The target is a DUF6894 family protein from Methylobacteriaceae, possibly a single domain of it: MSRYFFDINDGNLLRDEVGRDLEGGEIMRAEALQVAASLMQAEAGDAKETAFVLTVRNETGGECLRIRLVCQVEDFPAHSA

The starting binder was a nanobody, numbered here sequentially along its chain: QVQLQESGGGLVQPGGSLRLSCAASGSVSSIRAIGWYRQAPGKQREQVATIIKGVYIRYADSVKGRFTISRDNAKNTVYLQMNSLKPEDTAVYYCNAKARDSYGDSYESWGQGTQVTVSS

Modelled complex:
Amino acid sequence: MSRYFFDINDGNLLRDEVGRDLEGGEIMRAEALQVAASLMQAEAGDAKETAFVLTVRNETGGECLRIRLVCQVEDFPAHSA
Amino acid sequence: QVQLQESGGGLVQPGGSLRLSCAASGSVSSIRAIGWYRQAPGKQREQVATIIKGVYIRYADSVKGRFTISRDNAKNTVYLQMNSLKPEDTAVYYCNAKARDSYGDSYESWGQGTQVTVSS
């Protein structure tokens, strides 16, 4: 078990000052990916270009993992002529 | 603009419970994160519980297992259920929302605060 901090930056940094205890390695990675996926699902409701970065920091401030998610929507014009 | 109104504070004995409410109004669809902070006299304001993008929840260690944040989207209201209250939970509790304006820039909105007092 180690303490990890999950920072979220979607144009402004939502720094995690609390953290959570997790087993490291693959368990921490799986948790981070699940959090990122949930946040991207929530962003889908905004219907615009969406990008954010989730950064996992350890107790000494070192960055362990960075996940960048980007969702772009490209609309094609309707036949209106 | 997002406006926030807290309610539900009061005086309670140690071991008791309270439920705080934060009603959000205005541009509520622009909210990125919403939750609760608290400030005890002579201390810095601290995060208690926050829901980020409606799905990711953070709790301060001192309240884990005792406090639960939740929301009712139909009412645009966020709740903080506070159980097993201790004297150190005594503080003014503030609702806070991080939102985006019409230009896409981030801003914060704060409620007026509601007093929670835990004493025997």

The site on the target combined a helical patch (Val35, Ser38, Leu39, Ala42, Glu43), strand residues (Arg3, Phe6, Ile8, Arg20) and loop residues between Asp10 and Val18. The nanobody met the helix and Ile8 through CDR2, while CDR1 and CDR3 reached Asp10, Asn12 and Leu14. Nothing was measured in a lab: every structure and outcome here was computed.

As a variant of the starting design, I52V+R58Y was predicted to bind about equally well. In CDR2, Val52 kept isoleucine's contact with target Ile8 and added Leu14. Tyr58 preserved arginine's hydrogen bonds to the target backbone at Phe6 and Leu14, but traded the one at Arg15 for packing. The parent sequence stayed unchanged.

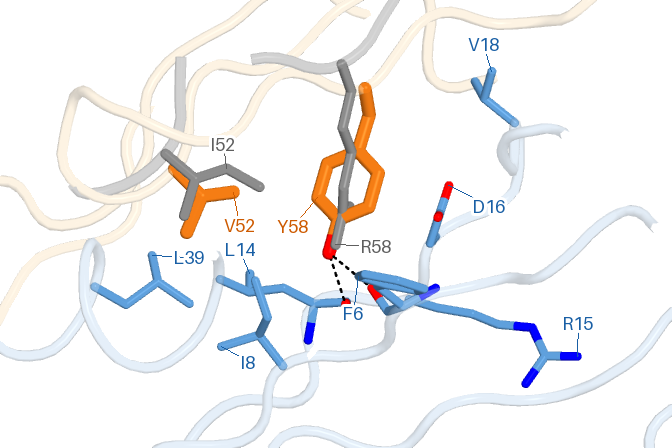
I52V+R58Y near target Phe6, Ile8 and Leu14, with old side chains gray, new ones orange and target residues blue. The close-ups each come from a single predicted structure, whose polar contacts are dashed; some don't hold up in repeat predictions, and the text doesn't count them.

With R32T+Y56F, predicted binding diminished. Binder Arg32 had formed a salt bridge with target Asp10, and binder Tyr56 had rested against Ile8 and Val35. Threonine cannot supply that charge, but the variant could not be placed reliably, so neither edit could be singled out.

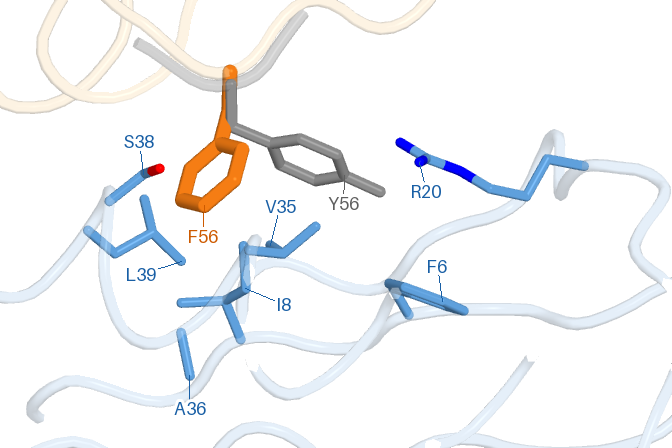
Y56F, laid onto the earlier design's pose, near target Phe6, Ile8, Arg20 and Val35.

Against the parent sequence, R58K likely lost on binding, and its placement was also uncertain. Lysine keeps the charge but lacks arginine's broad, branched tip, so it may have been unable to bridge the same target backbone groups.

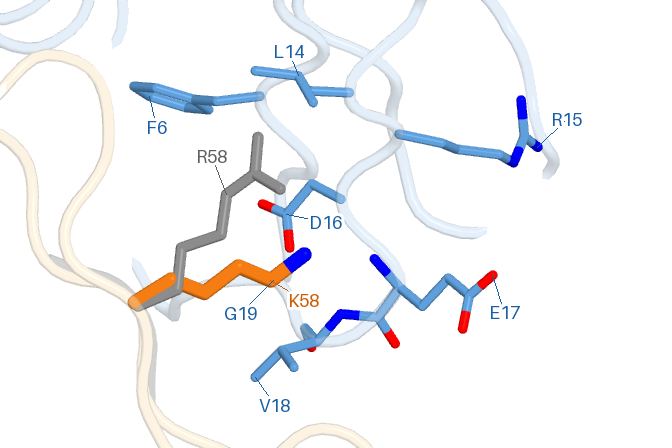
R58K, laid onto the earlier design's pose, near target Phe6, Leu14, Arg15 and Asp16.

Y59Q helped modelled binding and became the parent sequence. Both tyrosine and glutamine at this CDR2 position only grazed target Val18, so the contacts did not explain the gain.

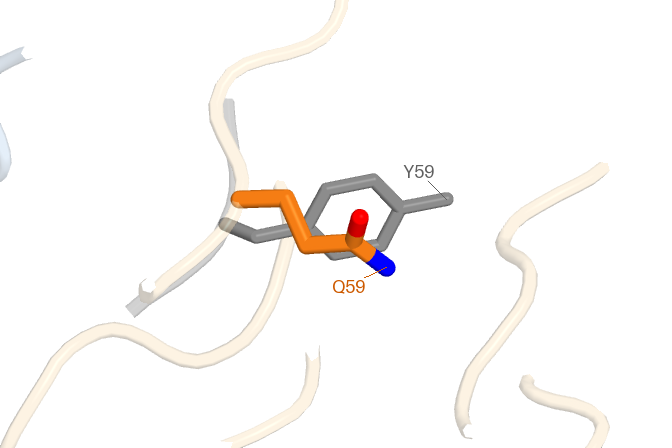
Y59Q, with no target residue close enough to be drawn.

Y56L made a weaker predicted binder. In the parent sequence, Tyr56 lay against target Ile8 and Val35 and now also hydrogen-bonded to Arg20. Leucine kept only Val35, suggesting that a smaller, branched side chain could not span this patch.

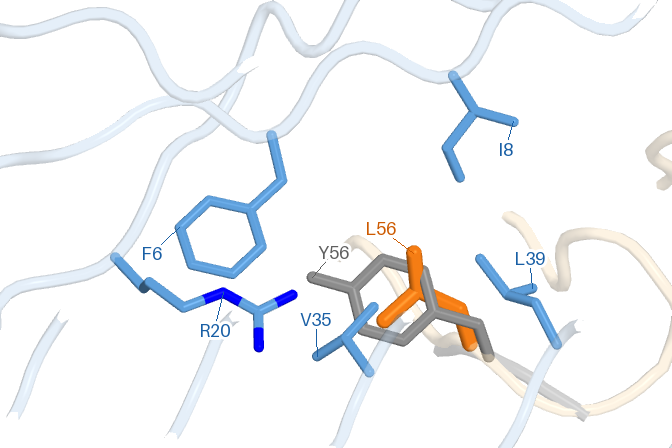
Y56L near target Phe6, Ile8, Arg20 and Val35.

Computed binding was essentially unaffected by R58Q+S106Y, and the pair was not kept. Gln58 gave up arginine's backbone hydrogen bonds and merely brushed target Phe6, Asp16 and Val18, while binder Tyr56 lost Ile8. In CDR3, Ser106 had hydrogen-bonded to target Asn12, and tyrosine made a backbone hydrogen bond and packed there. Gains and losses may have cancelled.

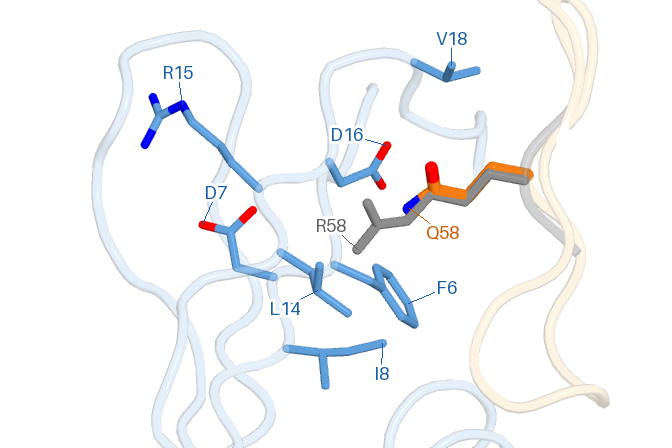
R58Q near target Phe6, Leu14, Asp16 and Val18.

D101T+S106Y likely won on binding and was carried forward. Binder position 101 had no lasting target contact as either residue, while Tyr106 swapped serine's hydrogen bond for packing against target Gly11 and Asn12. Binder Arg100 let go of Asp10, but Arg32 gained a hydrogen bond to the Asn12 backbone and contact with Leu14. A flat ring plausibly suits a loop exposed by glycine, though the two edits were not separated.

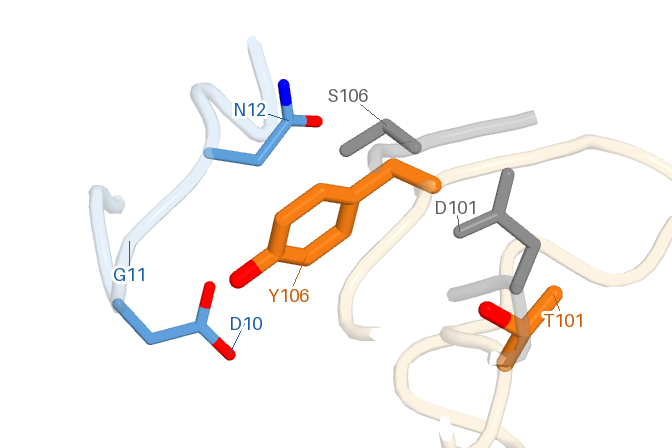
D101T+S106Y near target Asp10, Gly11 and Asn12.

Y56W+Q59L hurt predicted binding. Trp56 touched target Phe6, Ile8, Arg20 and Val35, a wider spread than tyrosine, but lost the hydrogen bond to Arg20. Leu59, like glutamine, hardly reached Val18. Either edit could have been responsible, and extra contact did not guarantee a better result.

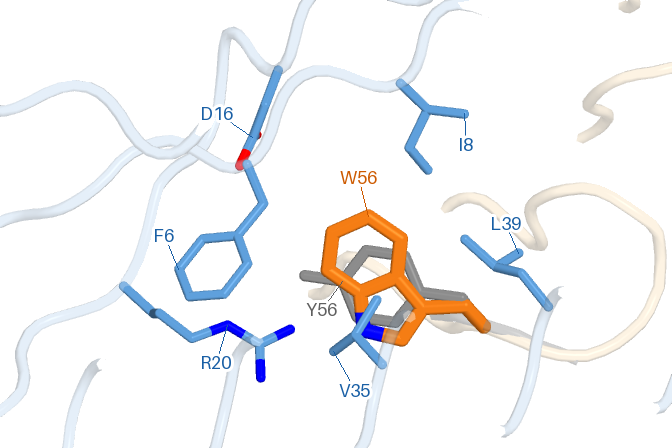
Y56W near target Phe6, Ile8, Arg20 and Val35.

On its own, I52V gave a far weaker predicted binder. Valine still touched target Ile8, but binder Arg32 lost its hydrogen bond to the Asn12 backbone. Removing one methyl group may have loosened the fit nearby. The same edit had been tolerated alongside R58Y in the starting design, so its cost seemed to depend on context.

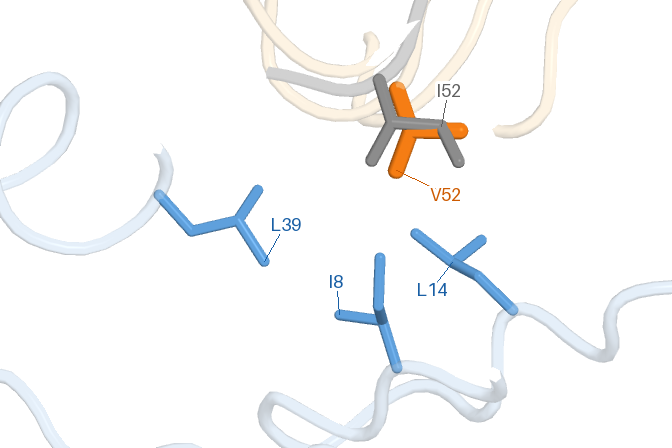
I52V near target Ile8, Leu14 and Leu39.

Y56F+R58Q enhanced modelled binding and became the parent sequence. Phe56 gave up the hydrogen bond to target Arg20 but packed against it, as well as Phe6, Ile8 and Val35. Gln58 exchanged arginine's backbone bonds for a position against Asp16 and Val18. A plain aromatic ring seems well matched to this largely nonpolar patch. However, each edit had appeared earlier with another partner and brought no gain, so the credit belonged to the pair.

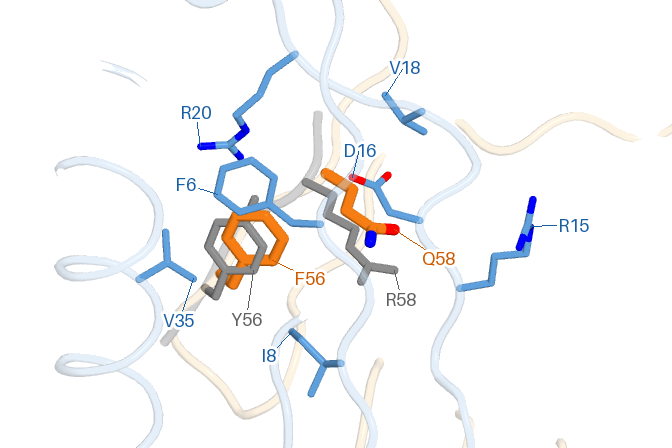
Y56F+R58Q near target Phe6, Ile8, Asp16, Val18, Arg20 and Val35.

Against the parent sequence, F56H likely lost on binding. Histidine restored a hydrogen bond to target Arg20 and kept Val35, but no longer covered Phe6 or Ile8. As with leucine, the result suggested that covering the patch mattered, and a polar bond could not make up for it.

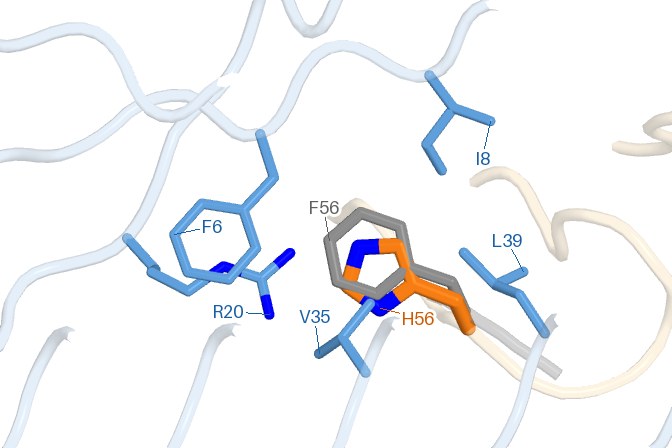
F56H near target Phe6, Ile8, Arg20 and Val35.

R32K+Y106F hurt computed binding. Binder Arg32 had paired with target Asp10, hydrogen-bonded to the side chain and backbone of Asn12, and leaned on Leu14. Lysine only skimmed Asp10 and Leu14. Phe106 shifted from Gly11 and Asn12 to Asn12 and Leu14, and binder Arg100 picked up a hydrogen bond to Asn12. Losing arginine's network was a plausible cause, though not an isolated one.

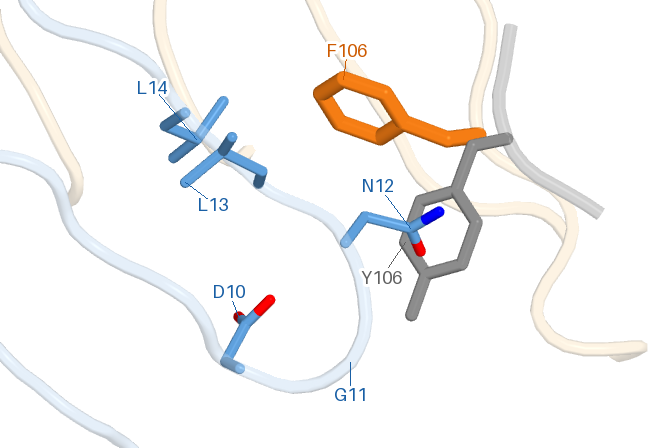
Y106F near target Gly11, Asn12 and Leu14.

Q59Y+Y106S, which restored two starting residues, made a far weaker predicted binder. Position 59 again stayed at the edge of target Val18. Ser106 lost the ring's packing on Gly11 and scarcely met Asn12, although binder Arg100 hydrogen-bonded there. This agreed with the earlier gains without showing which reversal cost more.

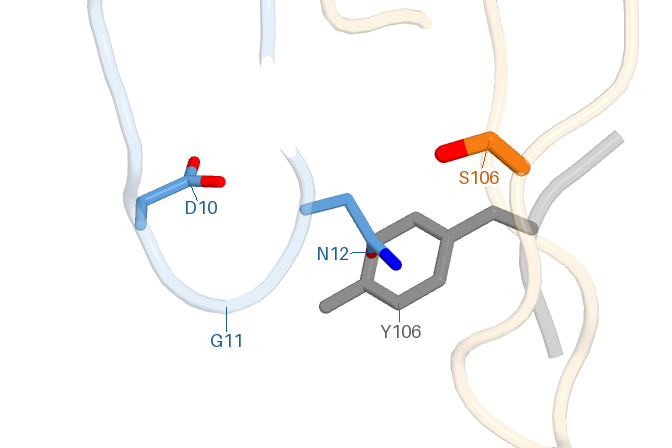
Y106S near target Asp10, Gly11 and Asn12.

With K53S+I57A, predicted binding fell sharply and no reliable placement emerged. Binder Lys53 had formed salt bridges with target Asp10 and Glu43 and packed against Leu39, whereas binder Ile57 had only brushed Arg20. Serine has neither lysine's reach nor its charge, making it the likelier culprit, though Ala57 could also have unsettled CDR2.

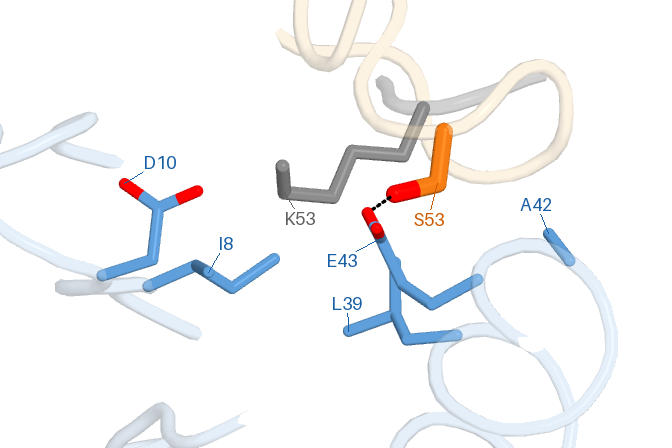
K53S near target Asp10, Leu39 and Glu43.

R32K+Y106S likely lost on binding. Lys32 retained only the contact with target Leu14, dropping arginine's bonds to Asp10 and Asn12. Ser106 lost Gly11 but packed against Asn12 and hydrogen-bonded to it, as binder Arg100 also did. In both variants containing Lys32, a positive charge alone failed to reproduce arginine's contacts.

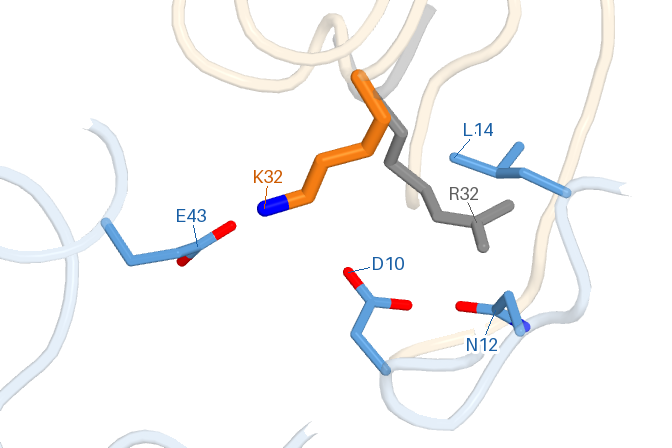
R32K near target Asp10, Asn12 and Leu14.

V55M+Y106F hurt modelled binding badly. Binder Val55 had sat against Ser38, Leu39 and Ala42 on the target helix, and the longer methionine lost Leu39. Phe106 kept tyrosine's packing on Gly11 and Asn12. The contacts pointed toward a poorer fit at the helix, but the missing hydroxyl could have contributed.

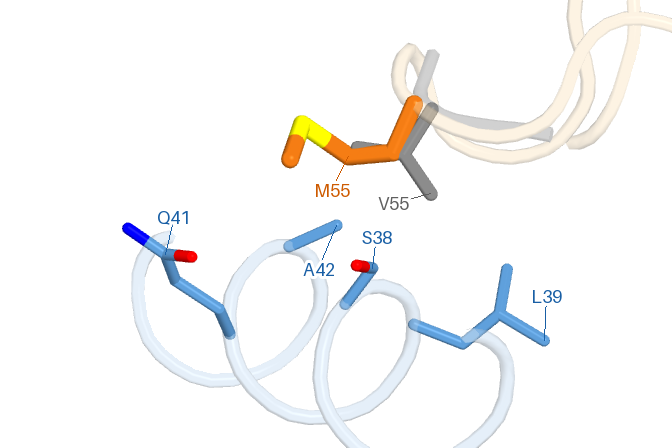
V55M near target Ser38, Leu39 and Ala42.

The best design carried Y56F+R58Q+Y59Q+D101T+S106Y. It was predicted to bind far better than the start, with moderate confidence in the modelled interface.

Its sequence was: QVQLQESGGGLVQPGGSLRLSCAASGSVSSIRAIGWYRQAPGKQREQVATIIKGVFIQQADSVKGRFTISRDNAKNTVYLQMNSLKPEDTAVYYCNAKARTSYGDYYESWGQGTQVTVSS

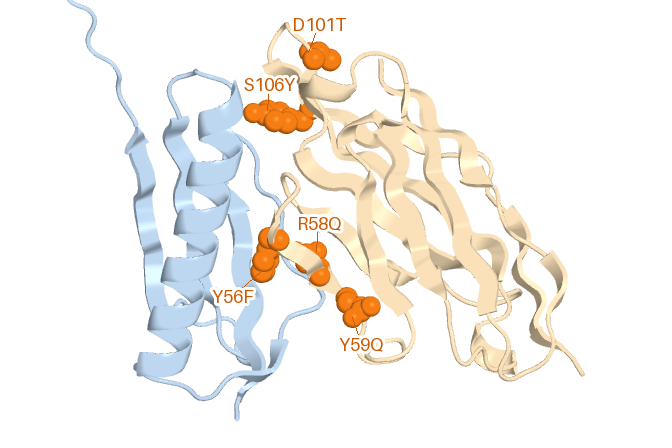
The final complex, with the target pale blue, the binder pale orange and side chains that differ from the start as orange spheres.

For this target, the predictions favor a nonpolar CDR2 core: Ile52 against target Ile8, a compact Val55 on the helix, and Phe56 across Phe6, Ile8, Arg20 and Val35, paired with Gln58 beside Asp16 and Val18. They favor positive side chains at the acidic residues, with binder Lys53 between Asp10 and Glu43 and binder Arg32 tying Asp10 to Asn12. Binder Tyr106, introduced with Thr101, covers target Gly11 and Asn12, and binder Gln59 is favored for reasons the contacts do not reveal.

The predictions argue against leucine or histidine at binder position 56, lysine at 58, and valine alone at 52. With less certainty, since these edits came in pairs, they also discourage replacing Arg32 or Lys53, lengthening Val55, enlarging position 56 to tryptophan, or giving up Tyr106.